# Nanobody design against a GCN5-related N-acetyltransferase

The target is a GCN5-related N-acetyltransferase from Bacteroidota.

Target sequence: MIRIQTYRPEYCQGIIDLILPIQQIEFQVPITLEDQPDLLQIPAVYQHGNGNFWVATNAENRVVGTIAFIGFGGNRVALRKMFVAADYRGKTYGLAQKLMDLSLDWCHEKQIESIWLGTIPRLEAAVRFYQKNGFDEVAAENLPLEFPRMPVDTLFFCKTV

Starting nanobody, numbered sequentially along the chain: QVQLQESGGGLVQAGGSLRLSCAASGYTSSIRTTGWYRQAPGKEREFVAAINSDGDLYYADSVKGRFTISRDNAKNTVYLQMNSLKPEDTAVYYCAALSFGGGYMRFYWGQGTQVTVSS

Here is the predicted structure of the unmutated complex.
């Protein structure tokens, strides 16, 4: 059974154990924990205002999925840190969709009007997933000025909620 | 670009106090969160405390009630008041800032300041 709940500090190490191998081994991005200190201060970065951070755990209490929002003004959020463990991907679990649906429930609760994200084109499964969920491509020059863009991202999406 | 300079570290006896300072310069208006981290020899860097642009305060459980983070906006400086220090607080303390400057989300680190608590 997979449980999804808001982040609590006891999940910090499990989140690191999920995300870093996906970034470093699967995506071959040479990013370290010191490059993303937000993972060590999730309440301060994510869990205030319109933002939040959600964690999916299996029956053994292993972290198998994450999704997060950072608010950046104007009832808008940036979608961040969406990761699913390789052995929990696909339609058997529907975990990516459950995480997205829960985050959309949050949008309704907080009266968030739009979700923005950046990604890279070679992450084809992620791109298809966002398109399936009603995200439309946005040109970089049309991004809100306040959007917290990651330097590596070259493809951007927006969903009106 | 943001630059961070820590100061205030040193040697103190257990039960004593220190106040660390993190002075920010450059594009400081874009800082969203400033935090303190620490790293003891042979250990991973761990979160200590943070203050966000709304003034909300966050603390690791291990320091709650002993450490206080605060900010002086006129000086662009964040402070960590460390009271009731224990030998296990011995570490290099780093300041880090999350900035949304220039349309990008970036993290900046200071150089670190050593805190040593003797028994």

All structures and outcomes here are computed predictions, and none has been confirmed by experiment.

1. With the starting nanobody as the reference, G103A adds a methyl group to Gly103 in CDR3, whose backbone forms a hydrogen bond with the backbone of target Arg149. The candidate scores below the reference and is dropped. Ala103 only grazes target Phe147 and Arg149, and the bond is gone. This close approach of two backbones probably depends on glycine's small size or flexibility.

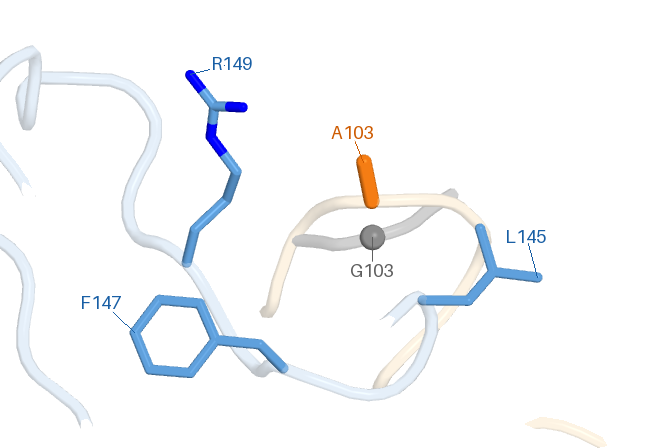
G103A near target Leu145, Phe147 and Arg149, with the old side chain in gray, the new one in orange and target residues in blue. Dashes in these pictures mark polar contacts in a single prediction; the description keeps to bonds found in a majority of the models.

2. Y58V and G103Y are made together. Tyr58 in CDR2 rests against target Pro43 and Ala44, while Gly103 makes the backbone bond to target Arg149. Computed binding goes down sharply, and neither replacement is kept. No reliable binding pose emerges. Valine may cover too little of the helix, or tyrosine may crowd the target loop, but the two effects cannot be separated.

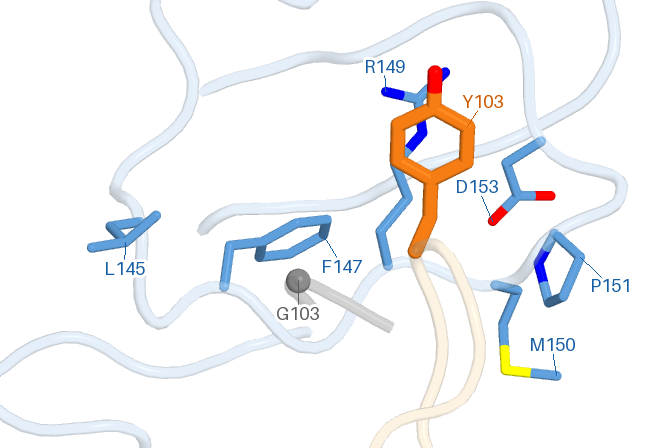
G103Y laid onto the reference pose, near target Phe147, Arg149, Met150 and Pro151.

3. R32I replaces Arg32 in CDR1, which donates a hydrogen bond to the backbone of target Gly71. The result is a large predicted loss, so arginine stays. The candidate cannot be placed on the target with confidence. Isoleucine's side chain is shorter and has no hydrogen bond donor, so it presumably gives up this anchor.

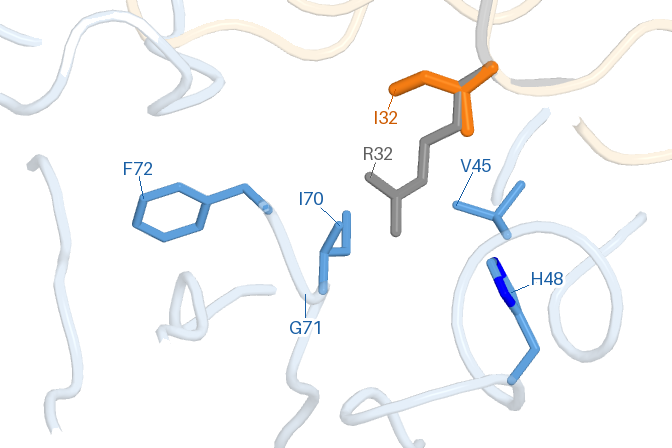
R32I laid onto the reference pose, near target Ile70, Gly71 and Phe72.

4. M105L alters Met105 in CDR3, which lies against target Ile70, Pro148 and Met150 and shares a backbone hydrogen bond with target Arg149. The replacement is predicted to impair binding and is set aside. Leu105 keeps the bond and the packing on the target loop but no longer reaches target Ile70. Leucine is also hydrophobic, so its shorter, branched shape is the likely cause.

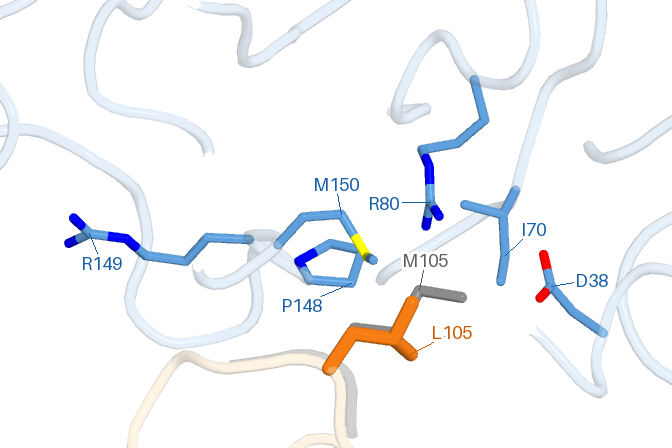
M105L among target Ile70, Pro148, Arg149 and Met150.

5. T33V exchanges a hydroxyl for a methyl group at Thr33 in CDR1, a residue in only faint contact with target Gln41 and Ala44. Computed binding goes up, and this candidate becomes the reference. Val33 settles against target Ala44 and Val45. Valine is about the size of threonine, so the benefit probably comes from presenting a fully nonpolar surface to these nonpolar helix residues.

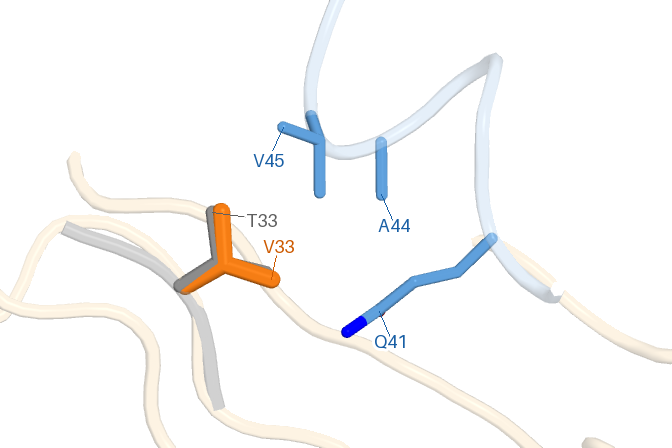
T33V beside target Gln41, Ala44 and Val45.

6. R106W puts tryptophan in place of Arg106, a CDR3 residue that just brushes target Pro151. The candidate scores far below the reference and is discarded. It has no dependable pose, and arginine's marginal contact does not explain why. An effect on the shape or charge of CDR3 is possible.

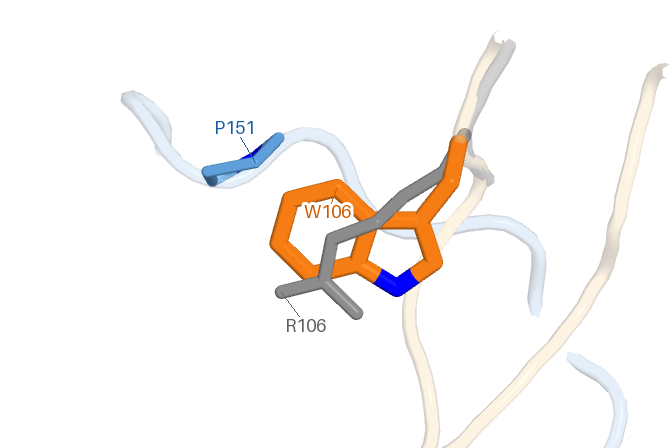
R106W beside target Pro151.

7. N52H is paired with M105F. Asn52 in CDR2 lightly touches target Ala44 and His48, and Met105 contacts target Ile70, Pro148, Arg149 and Met150. The pair brings a predicted gain, and both replacements join Val33 in the reference. His52 presses against target His48 and forms a hydrogen bond with it, while binder Asp56 and Tyr58 also engage that histidine. Phe105 retains methionine's contacts and adds target Arg80, although binder Tyr104 loses its packing against target Met150. Either the richer polar network or the broader aromatic side chain could be responsible.

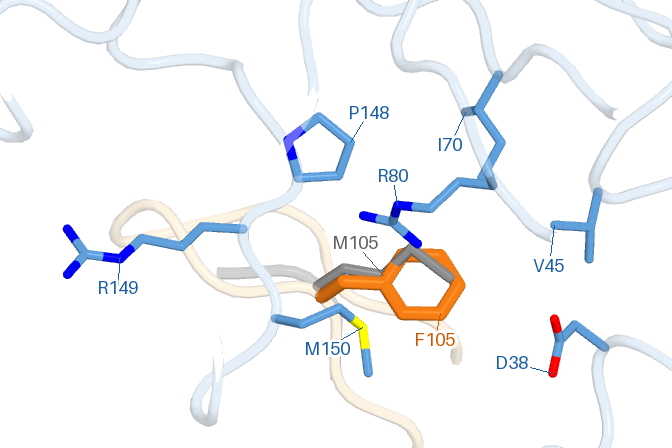
M105F among target Ile70, Arg80, Pro148 and Met150.

8. F107W changes Phe107 in CDR3, whose ring sits on target Pro37 and Asp38. This candidate scores above the reference and takes its place. Trp107 holds both contacts, extends to target Val45 and forms a hydrogen bond with target Asp38. The indole seems suited to this mixed surface because it offers both a wider nonpolar face and an NH donor, which phenylalanine's ring lacks.

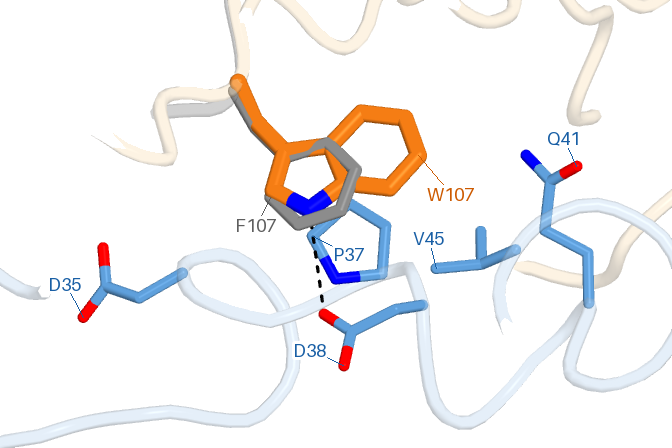
F107W near target Pro37, Asp38 and Val45.

9. W107L places leucine at the same position, where Trp107 spans target Pro37, Asp38 and Val45. Computed binding goes down steeply, so tryptophan is retained. Leu107 touches only target Pro37, and the pose shifts. Binder Leu98 and Phe105 now meet that proline, but binder Tyr37 loses its hold on it, and binder Arg32 loses its bond to target Gly71. A large aromatic residue here appears to help seat the whole nanobody.

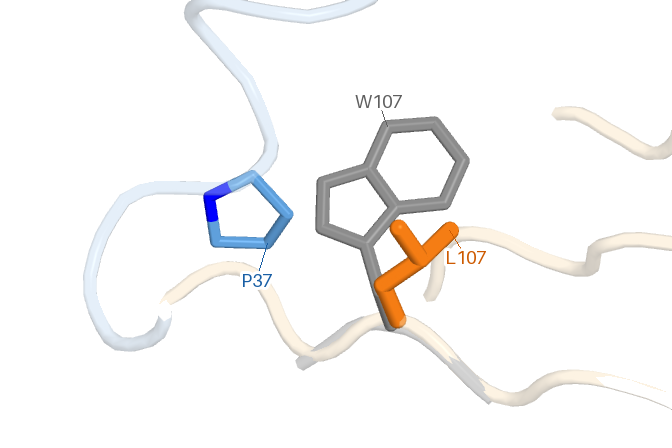
W107L beside target Pro37, with the reference binder laid onto the new pose.

10. R32S and D56I alter Arg32, which bonds to the backbone of target Gly71, and Asp56 in CDR2, which leans on target His48. Together they are predicted to impair binding, and the reference stands. Ile56 still lies against the histidine, whereas Ser32 makes no stable contact. The lost arginine bond is the likelier cause, in line with R32I, though a cost from D56I cannot be excluded.

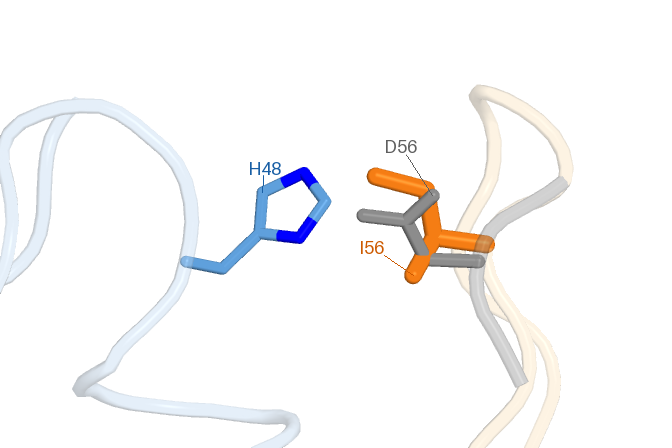
D56I beside target His48.

11. Y58W enlarges Tyr58, which covers target Pro43 and Ala44 and now also forms a hydrogen bond with target His48. A predicted loss follows, and tyrosine stays. Trp58 contacts all three residues but lacks the bond. In addition, binder His52 loses its bond to target His48, and binder Val33 comes away from target Ala44. The larger ring, with no hydroxyl, probably disturbs this closely fitted network.

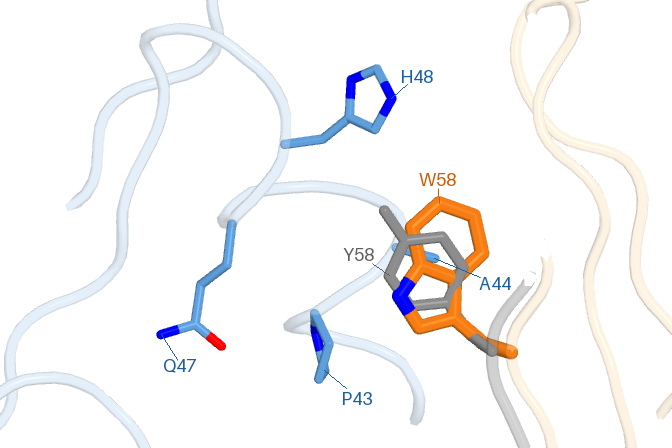
Y58W near target Pro43, Ala44, Gln47 and His48.

12. L98K and G103I both fall in CDR3, where Leu98 rests on target Val45 and Gly103 pairs with the backbone of target Arg149. The candidate scores far below the reference, and both replacements are dropped. Its placement on the target is uncertain. Lysine would bring a charge to a nonpolar contact, and isoleucine would add bulk where even alanine is disfavored, so either or both may be to blame.

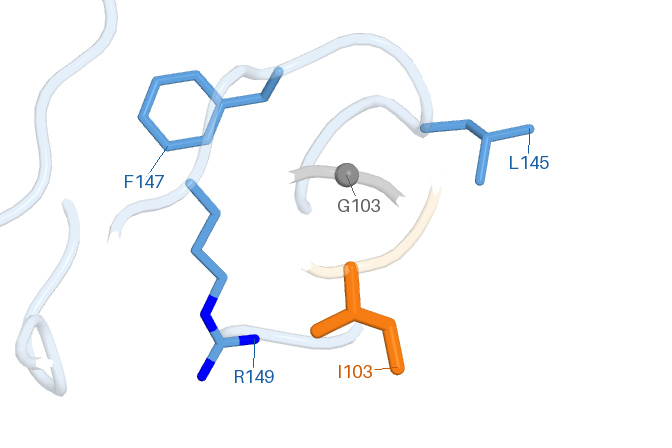
G103I near target Leu145, Phe147 and Arg149.

13. Y58N substitutes a small amide for the phenol of Tyr58, which contacts target Pro43, Ala44 and His48. The predicted loss is large, leaving the reference unchanged. No convincing pose is found. Asparagine can form hydrogen bonds, but it is probably too short to reach the histidine and too small to cover the helix as the ring does.

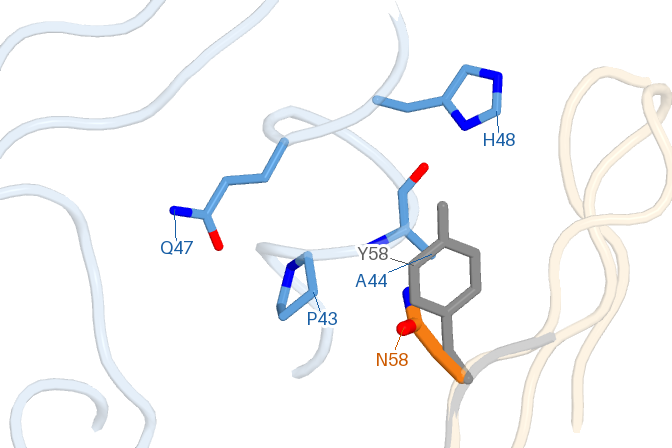
Y58N laid onto the reference pose, near target Pro43, Ala44 and His48.

14. H52Q is combined with F105D. His52 bonds to target His48, and Phe105 now lies among target Asp38, Val45, Ile70, Arg80, Pro148 and Met150. Computed binding goes down markedly, and neither is carried forward. Gln52 still touches the histidine but bonds instead to the backbone of target Ala44. Asp105 keeps its loop contacts and forms a salt bridge with target Arg80, yet gives up target Asp38, Val45 and Ile70. Binder Val33 and Leu98 also lose packing, and binder Trp107 loses its hydrogen bond. The salt bridge apparently cannot offset these losses, although each replacement's share is unknown.

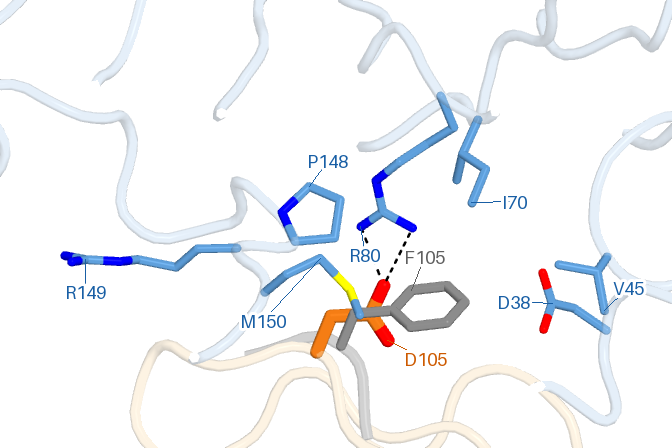
F105D among target Asp38, Val45, Ile70, Arg80 and Met150.

15. Y58R puts arginine where Tyr58 meets target Pro43, Ala44 and His48. It is predicted to impair binding severely and is rejected. The nanobody takes up no well-defined pose. Arginine has length and hydrogen bond donors, but its flexible, charged side chain is probably a poor substitute for a rigid ring tipped with a hydroxyl.

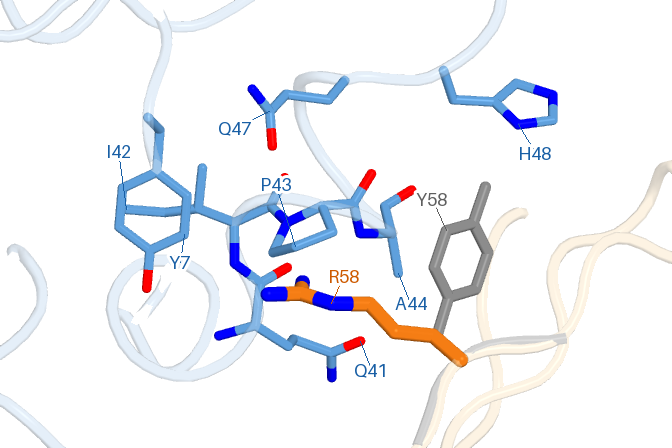
Y58R laid onto the reference pose, near target Pro43, Ala44, Gln47 and His48.

16. F100V shortens Phe100 in CDR3, which bridges target Ile70 and Pro148. The candidate scores below the reference, so phenylalanine remains. Val100 reaches only the proline. As with M105L, a hydrophobic side chain seems insufficient unless it extends to target Ile70.

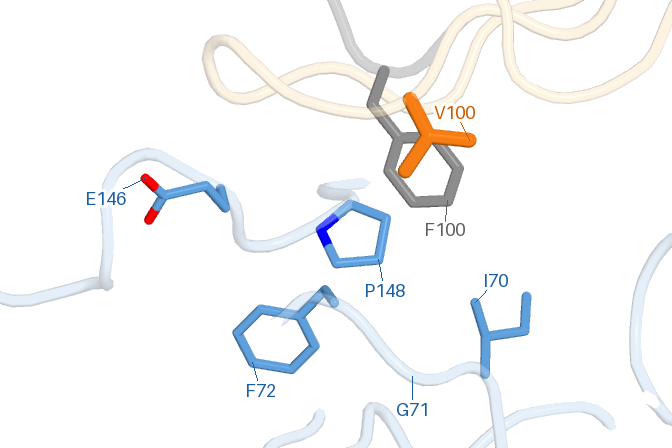
F100V near target Ile70, Phe72 and Pro148.

The best design overall is candidate 8, which carries T33V, N52H, M105F and F107W. It scores far above the starting nanobody, and its interface is predicted with confidence.

Final sequence: QVQLQESGGGLVQAGGSLRLSCAASGYTSSIRVTGWYRQAPGKEREFVAAIHSDGDLYYADSVKGRFTISRDNAKNTVYLQMNSLKPEDTAVYYCAALSFGGGYFRWYWGQGTQVTVSS

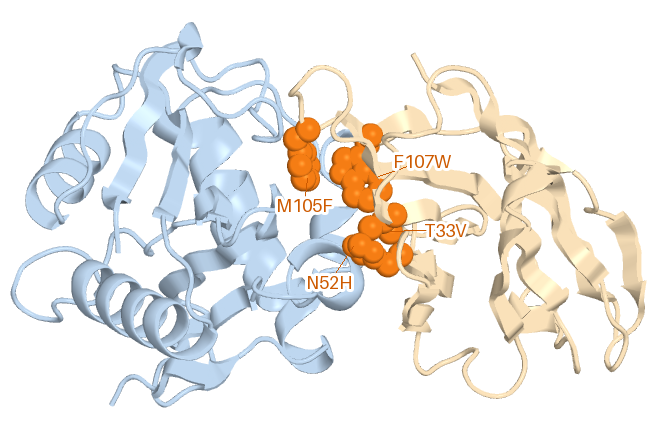
The final complex, with the target in pale blue, the binder in pale orange and side chains that differ from the start as orange spheres.

Along the target's helical surface, the predictions favor nonpolar packing combined with well-placed hydrogen bonds. The binder does best with tryptophan at 107 against target Pro37, Asp38 and Val45, a small nonpolar valine at 33, and tyrosine at 58 to cover target Pro43 and Ala44 while bonding to target His48. Binder His52 bonds to the same histidine, though it was favored only in combination with Phe105. Framework residues Tyr37, Arg45, Phe47 and Trp109 also contact the target between Glu34 and Gln41, but were never varied.

At the target's strand and adjoining loop, the predictions favor binder Arg32 for its bond to target Gly71, large hydrophobic residues such as phenylalanine at 100 and 105 that reach target Ile70, and glycine at 103 for backbone pairing with target Arg149. They disfavor adding a side chain at binder position 103, shortening those at 32, 100, 105 or 107, and replacing Arg106 with tryptophan. Every replacement tried for binder Tyr58 also lowers computed binding, as do the paired replacements that put a charge at the nonpolar positions 98 or 105, even when a salt bridge forms.